A glutamate on one helix of the target is the hub of this site: an acidic side chain that four separate residues of the starting binder touch at once. Near it run a helix with an exposed phenylalanine and a strand flanked by lysines. The target is an AAC(3)-I family aminoglycoside 3-N-acetyltransferase from Capnocytophaga stomatis, an enzyme type that inactivates aminoglycoside antibiotics by acetylating them.

Target sequence: MKLTIKIAKNTAEFKGLLWAYEDAFEWENFQIPKEDYLEKIIRDECCILLIAKQNNEVIGGLTAYLLHNYQIAKSMIYIYDFGIKKAFQNQGIGIQIIDFLKQYALENDIEEIFVSTEQNDNAQALAFYRKSGISEEFNTVNFNYFIA

The binder is a nanobody. Its residues, like the target's, are numbered sequentially along the chain shown, not by an antibody scheme.

Starting binder: QVQLVETGGGLVQAGGSLRLSCAASGRTFSTFAIAWFRQAPGTEREFVALISRSGSTNYADSVKGRFVISRDNDKNMAYLQMNSLKSEDTAIYYCGASRVLNYDDELPPDEIDYWGQGTQVTVSS

Here is the predicted structure of the unmutated complex.
Amino acid sequence: MKLTIKIAKNTAEFKGLLWAYEDAFEWENFQIPKEDYLEKIIRDECCILLIAKQNNEVIGGLTAYLLHNYQIAKSMIYIYDFGIKKAFQNQGIGIQIIDFLKQYALENDIEEIFVSTEQNDNAQALAFYRKSGISEEFNTVNFNYFIA
Amino acid sequence: QVQLVETGGGLVQAGGSLRLSCAASGRTFSTFAIAWFRQAPGTEREFVALISRSGSTNYADSVKGRFVISRDNDKNMAYLQMNSLKSEDTAIYYCGASRVLNYDDELPPDEIDYWGQGTQVTVSS
């Protein structure tokens, strides 16, 4: 079966991606956001929604953001979510999605793609990234401010 | 960024031939699928031909057997050889580049990431 990888063009494709995330991440009680919220995200020039389709089904993809770097005049890509339905994992699909994103970066004169993921209880994701041709790996500390 | 420039359009008699060229700027030409579309006055842009990154081709039924798409990645060029031209082939022809990986059907216009400016082809009887 031939795999299609493309940028999502409409809310139907975006919902397919969200359902793939629900499966891959085992989200509990997930509700699809309202149409106008999805449309806002699709229209965001700094949001990249990649989908992988097989047999007209969205089976996975990633959500990434463009971050403008003013230290040098080149944007960076931050991978926010990256998931593939469990039934389609371990078939090299994730590498193809990363390769697509690398080509997108080259096309747009972007020199850096980065991602952060949990260090503990996250062996599958760590193994994937370590095999995906990363340039470096290092630890960071994440701090949150919750606003009431 | 990719910029595309079409050349080779013009006036030709029915039954004649023309070869359109699409010159690409930018460093990533080989990573795109290249397509030709055309638009006659009062119509929407319609698919003509596609050549994938790997060289696989797809044609609209109306041009199959008459038109041949090709590419030369070393020269950043794509071509559309148009043979046995008919008056209904009269249109502005556009080159387009798409980052879509693997598309088996006719490529819709909204999957084109970069368009050329177009070149006029006029087929007289």

The structures here are predicted, and each verdict on binding is computed from them, not measured at a bench.

The glutamate is E107. In the starting model the binder's Q1 bonds to it backbone to backbone, F32 (CDR1) packs against it, R99 (CDR3) forms a salt bridge with it, and Y114 (CDR3) both hydrogen-bonds to it and packs on it. The rest of CDR3 runs along the target's first strand, where L101 pairs with I5 through the backbone, and acidic D104 and E111 meet the lysines K2 and K6. Each trial below is compared with the parent, the best design so far.

### Trial 1: V100I

V100I is predicted to leave the binder's hold on the target looser than the parent's. V100 sits in CDR3 and packs on the target's K6. Isoleucine is the same kind of side chain with one more carbon, but the model does not place it reliably, so the contacts do not explain the loss. The parent keeps V100.

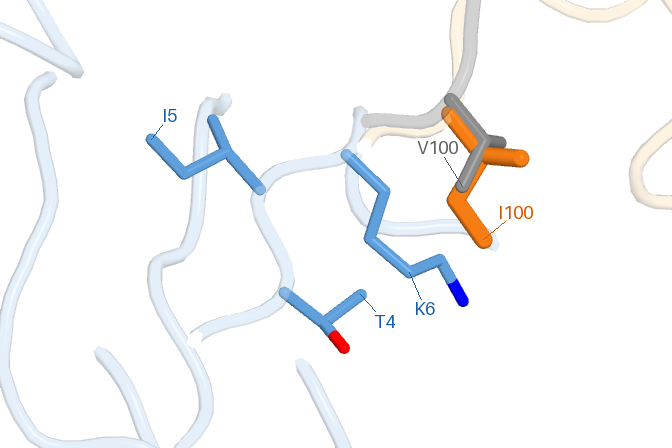
Close-up of V100I with the target's T4, I5 and K6; the old side chain is gray, the new one orange and the target's residues blue. Dashes in these pictures mark polar contacts in a single prediction; the text goes by what most predictions agree on, which may be fewer bonds.

### Trial 2: L101I

For L101I, the modelled interface with the target is likely better than the parent's. L101 lies in CDR3 beside the strand, pairing with I5 through the backbone and packing on it. I101 keeps both contacts and also reaches F100 on the helix. Elsewhere T28 now packs on E107, and D113 forms a salt bridge with K9. The wider nonpolar contact probably helps. I101 is carried forward.

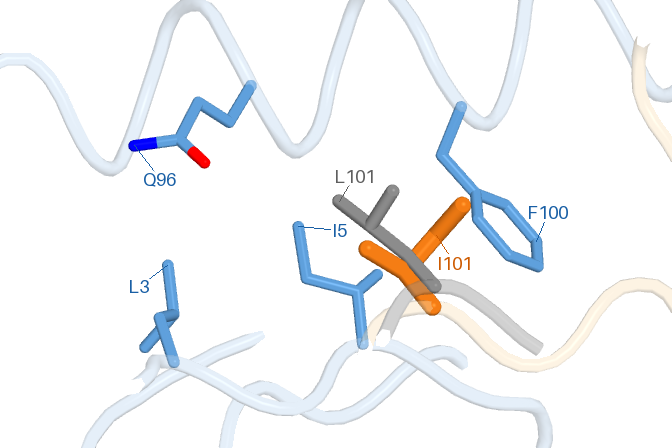
Close-up of L101I with the target's L3, I5, Q96 and F100.

### Trial 3: V100I + I101Y + N102G + P109A

The binder is altered by V100I, I101Y, N102G and P109A together, and its predicted grip on the target is tightened. Y101 keeps the backbone pairing with I5 and the packing on I5 and F100, and adds a hydrogen bond to Q96. I100 is now placed, packing on T4 and K6. G102 gives up the asparagine's packing on K2 and its side-chain hydrogen bond to the backbone of L3, but its own backbone still bonds to T4. Position 109 has no steady contact before or after.

Tyrosine offers both a ring and a hydroxyl, which suits a spot between nonpolar and polar residues, but the four changes arrive together and none can take the credit. V100I lost when tried alone, so its effect may depend on its neighbours. All four are carried forward.

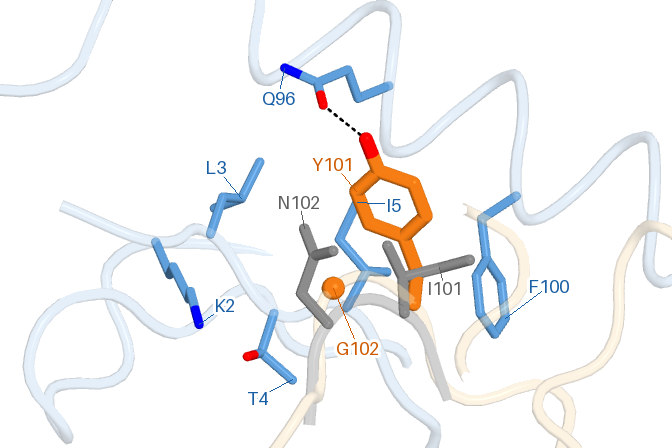
Close-up of I101Y and N102G with the target's K2, L3, T4, I5, Q96 and F100.

### Trial 4: Y114K

Versus the parent, Y114K is predicted to bind far worse. Y114, near the end of CDR3, hydrogen-bonds to E107 and packs on it. Lysine carries a charge opposite to the glutamate's, yet K114 makes no steady contact with the target. A new salt bridge between the binder's R27 and the target's D109 does not make up for that. The likely cost is the tyrosine's ring and hydroxyl, both gone. Y114 stays in the parent.

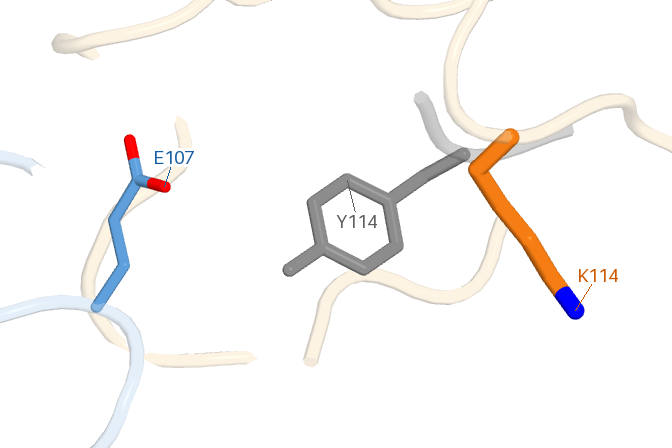
Close-up of Y114K with the target's E107.

### Trial 5: Y114S

Y114S, within the binding region of the binder, is predicted to strongly disfavor binding to the target. Serine keeps a hydroxyl at this position but on a much shorter side chain with no ring. The model gives no trustworthy placement for S114, so its contacts cannot be read. The loss of bulk beside E107 is a reasonable suspect. The parent is unchanged.

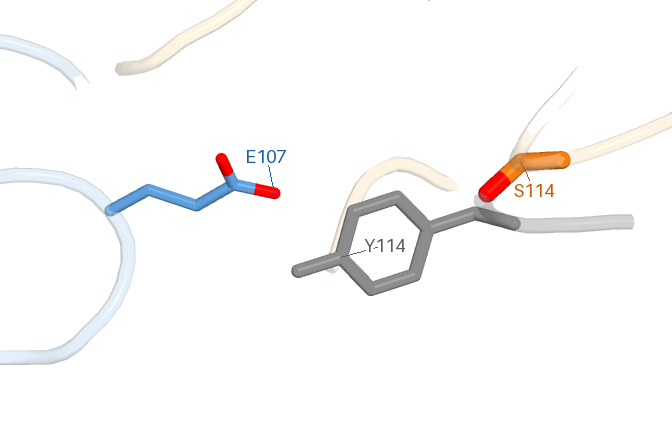
Close-up of Y114S with the target's E107.

### Trial 6: Y103F

Against the parent, the Y103F variant about ties on predicted affinity. Y103 is in the middle of CDR3 and only grazes the target's T4. F103 has the same ring without the hydroxyl, and makes no steady contact. With so little touching before or after, the hydroxyl is probably doing no important work here. Y103 remains in the parent.

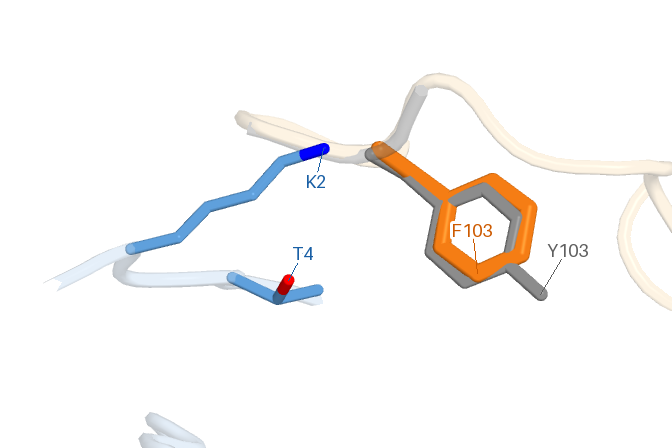
Close-up of Y103F with the target's K2 and T4.

### Trial 7: R53S

R53S is predicted to leave the binder's hold on the target tighter than the parent's. R53 lies in CDR2 and hydrogen-bonds to the target's Q103. The shorter, uncharged S53 has no steady contact, and the backbone hydrogen bond from G102 to T4 also drops out of the model. Contacts are lost and none gained, so they do not explain the improvement. S53 is carried forward.

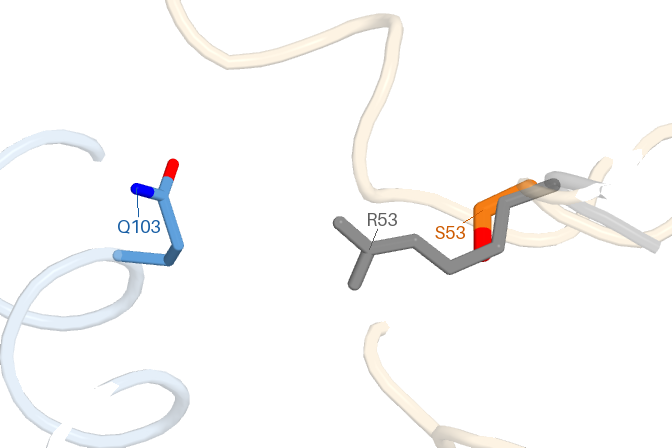
Close-up of R53S with the target's Q103.

### Trial 8: F32Y

For F32Y, the modelled interface with the target is likely far worse than the parent's. F32, in CDR1, packs its ring on E107. Y32 still packs there and gains a hydrogen bond to the same glutamate. Around it, though, Q1 loses its backbone pairing with E107 and Y114 loses its packing. The added hydroxyl may disturb a crowded spot, costing more than its bond returns. F32 stays in the parent.

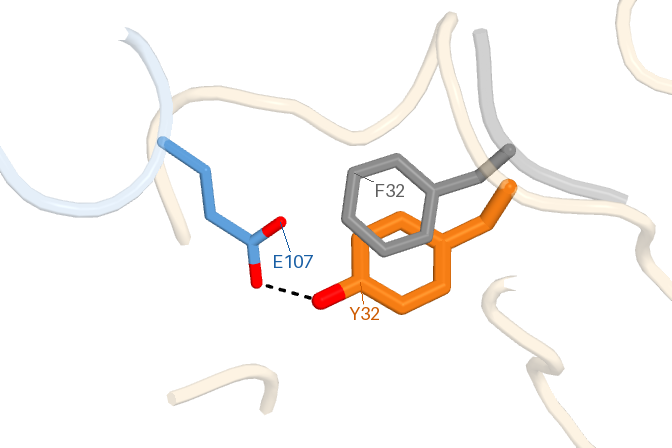
Close-up of F32Y with the target's E107.

### Trial 9: T28L + R99H + Y103L + Y114R

The binder is altered by T28L, R99H, Y103L and Y114R together, and its predicted grip on the target is greatly loosened. In the parent, T28 packs on L106 and E107, while R99 packs on I7, F100 and Y104 and holds a salt bridge with E107. Y103 grazes T4, and Y114 bonds to and packs on E107. None of the replacements is placed with confidence, so the new contacts cannot be judged. Replacing Y114 has been costly by itself, which may account for much of this, but the trial cannot separate the four. None is kept.

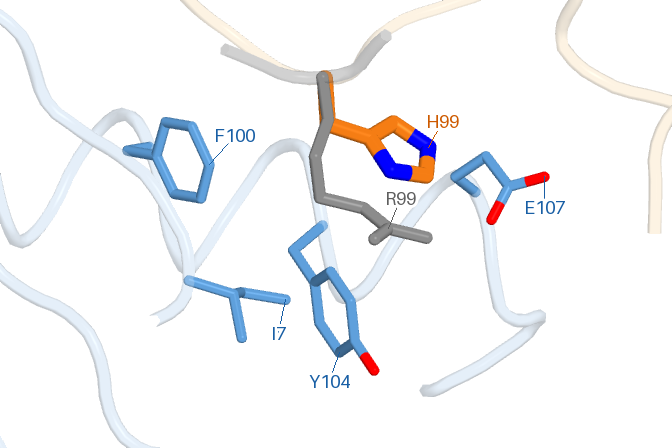
Close-up of R99H with the target's I7, F100, Y104 and E107.

### Trial 10: Y103F

Versus the parent, Y103F is predicted to bind about equally well. This is the earlier change repeated, now with S53 in the background. Both Y103 and F103 just brush the target's T4. The result again suggests that the ring's hydroxyl is dispensable. The parent keeps Y103.

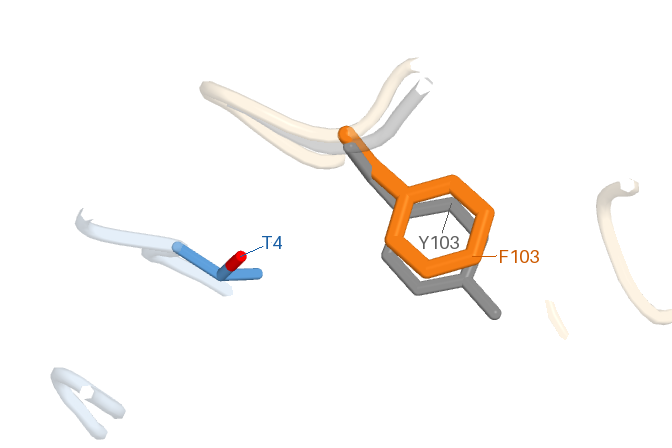
Close-up of Y103F with the target's T4.

### Trial 11: F32Y + S53R + S98T + Y101L

F32Y, S53R, S98T and Y101L together, within the binding region of the binder, are predicted to strongly disfavor binding to the target. The parent's F32 packs on E107, and its Y101 pairs with I5, packs on I5 and F100 and hydrogen-bonds to Q96. S53 and S98 make no steady contact. The model does not settle on positions for the new side chains. F32Y was already very costly alone, so it may be enough to explain the fall, though the shares of the other three remain unknown. The parent stands.

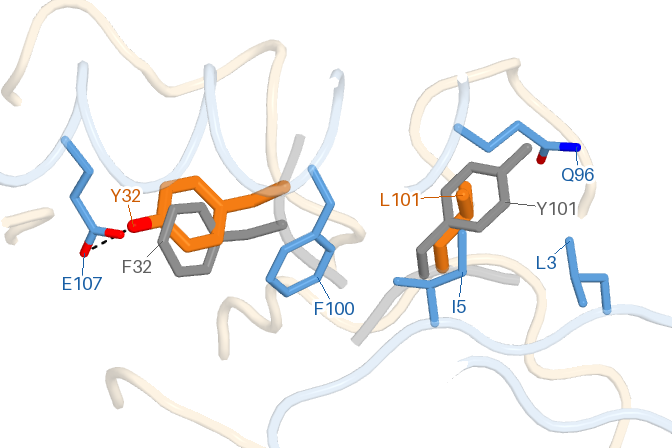
Close-up of Y101L and F32Y with the target's L3, I5, Q96, F100 and E107.

### Trial 12: Y114T

Against the parent, the Y114T variant loses heavily on predicted affinity. Threonine, like serine, has a hydroxyl but no ring. T114 makes no steady contact with the target, so both the hydrogen bond to E107 and the packing on it disappear. The side chain is probably too small to replace tyrosine. Y114 stays.

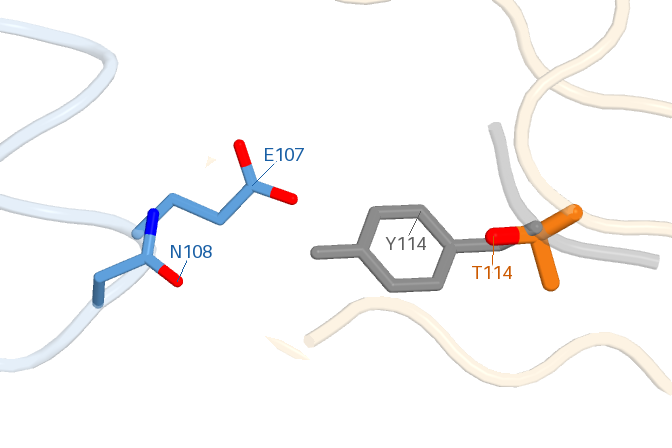
Close-up of Y114T with the target's E107 and N108.

### Trial 13: G102M

G102M is predicted to leave the binder's hold on the target far looser than the parent's. G102 sits in CDR3 against the strand end of the site, lightly touching K2, L3 and T4. Methionine puts a long side chain where there was none. M102 has no dependable placement, so the contacts do not show the cause, but its bulk may not fit so close to the target. G102 stays.

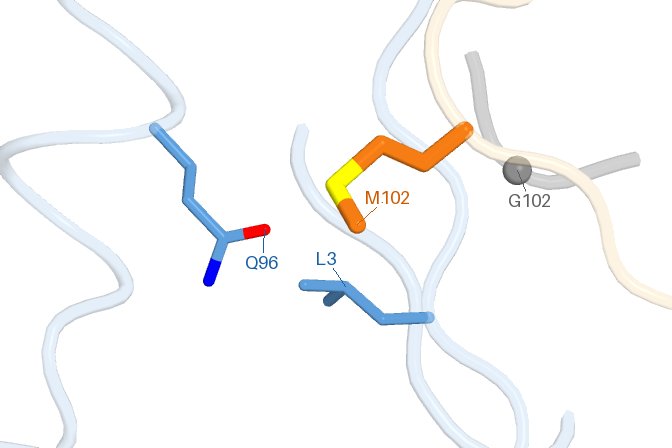
Close-up of G102M with the target's L3 and Q96.

### Trial 14: F32P + D110E + E111Q + Y114L

For F32P, D110E, E111Q and Y114L together, the modelled interface with the target is likely far worse than the parent's. F32 and Y114 both pack on E107, and Y114 also bonds to it. D110 skims K9. E111 packs on K6 and K9 and forms a salt bridge with K6, though it also lies near the target's like-charged E13. The new side chains are not placed with confidence. Proline and leucine both remove a ring beside E107, and glutamine removes a charge facing lysines; any of these could hurt, and the trial does not say which does. None is kept.

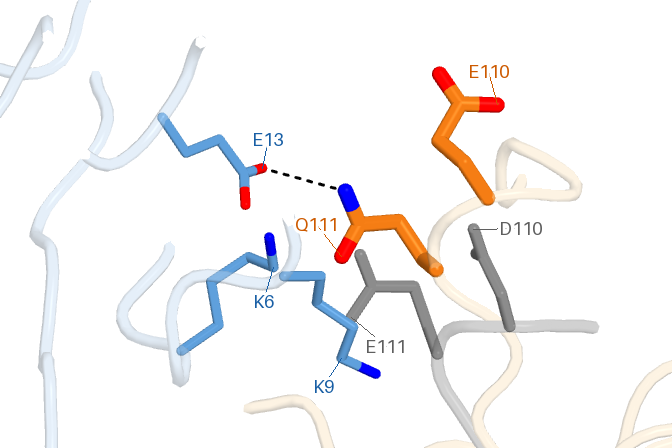
Close-up of E111Q and D110E with the target's K6, K9 and E13.

### Trial 15: Y103S

The binder is altered by Y103S, and its predicted grip on the target is loosened. S103 lightly touches K2 as well as T4, so the contacts do not account for the loss. Since phenylalanine was tolerated here and serine is not, the ring itself probably matters, perhaps by its size. Y103 stays in the parent.

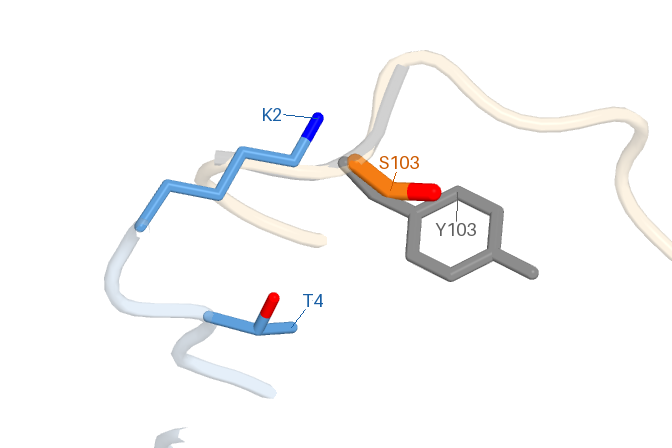
Close-up of Y103S with the target's K2 and T4.

### Trial 16: Y101E

Versus the parent, Y101E is predicted to bind worse. E101 keeps the backbone pairing with I5 and the packing on F100, but loses the packing on I5 and the hydrogen bond to Q96. G102 regains its backbone hydrogen bond to T4, which is not enough to offset this. A charged side chain likely suits the nonpolar I5 less well than a ring does. Y101 stays.

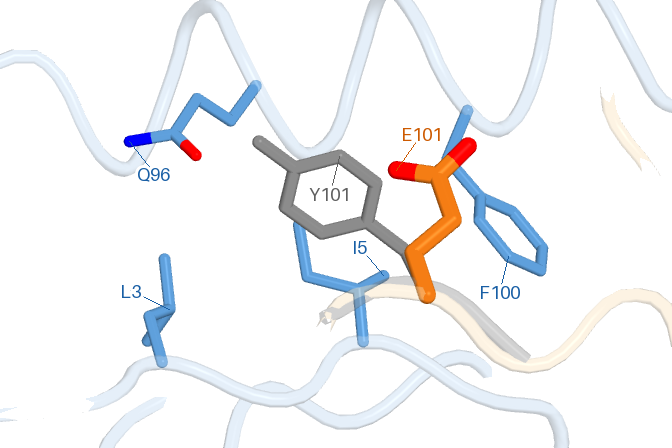
Close-up of Y101E with the target's L3, I5, Q96 and F100.

### Trial 17: R27F + I100K + Y101H + Y114Q

R27F, I100K, Y101H and Y114Q together, within the binding region of the binder, are predicted to strongly disfavor binding to the target. In the parent, R27 grazes L106, I100 packs on T4 and K6, Y101 spans I5, F100 and Q96, and Y114 holds E107. The replacements are not placed reliably. K100 would bring a positive charge towards the target's K6, a plausible penalty, but the four effects cannot be separated. The parent stands.

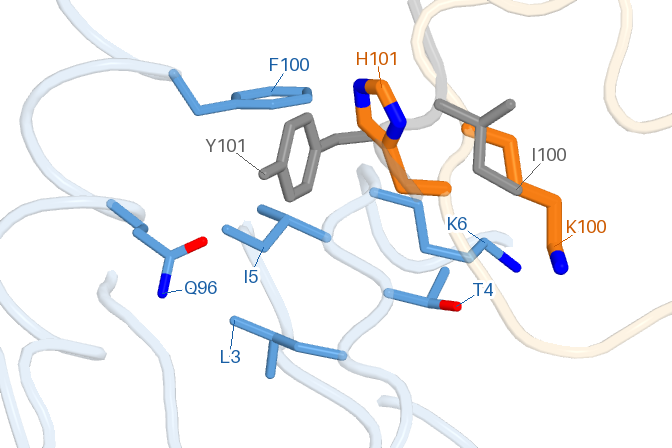
Close-up of Y101H and I100K, with the variant laid onto the earlier design's pose, and the target's L3, T4, I5, K6, Q96 and F100.

### The final design

The best design is the parent left by trial 7. It differs from the start by V100I, L101Y, N102G, P109A and R53S, and is predicted to bind far better than the start, through an interface modelled with moderate confidence.

Final binder: QVQLVETGGGLVQAGGSLRLSCAASGRTFSTFAIAWFRQAPGTEREFVALISSSGSTNYADSVKGRFVISRDNDKNMAYLQMNSLKSEDTAIYYCGASRIYGYDDELPADEIDYWGQGTQVTVSS

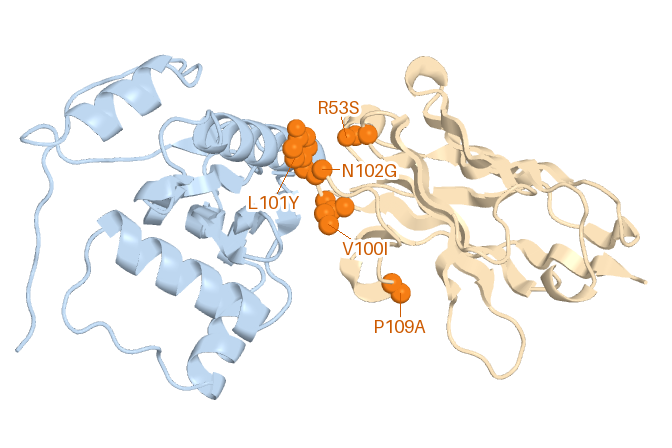
The whole final complex, with the target pale blue, the binder pale orange and the side chains that differ from the start shown as orange spheres.

### What this target wants from a binder

The predictions favor a binder that closes around E107 with aromatic rings. Position 114 wants tyrosine: lysine, serine and threonine each fail badly alone, and arginine, leucine and glutamine appear only in failing combinations. Position 32 wants phenylalanine, since even tyrosine, with an extra hydrogen bond, is far worse. R99 adds a salt bridge to E107 and packs on F100 and Y104, but its replacement was tried only in company.

Along the strand, position 101 favors a side chain that covers I5 and F100. Isoleucine improves on leucine and glutamate falls behind tyrosine, whose own arrival came with three other changes. Position 103 seems to need a ring, with or without its hydroxyl. Position 102 is best kept small, as methionine is strongly disfavored. Isoleucine at 100 belongs to the best design, yet it lost when introduced alone into the start.

Acidic residues suit the lysines: D104 faces K2, E111 faces K6 and D113 faces K9, though only E111 was changed, and never alone. In CDR2, serine at 53 is favored over arginine despite the lost hydrogen bond, a reminder that counting contacts does not always predict the outcome. The changes to avoid are those that strip the rings beside E107, add bulk at 102 or put a charge at 101.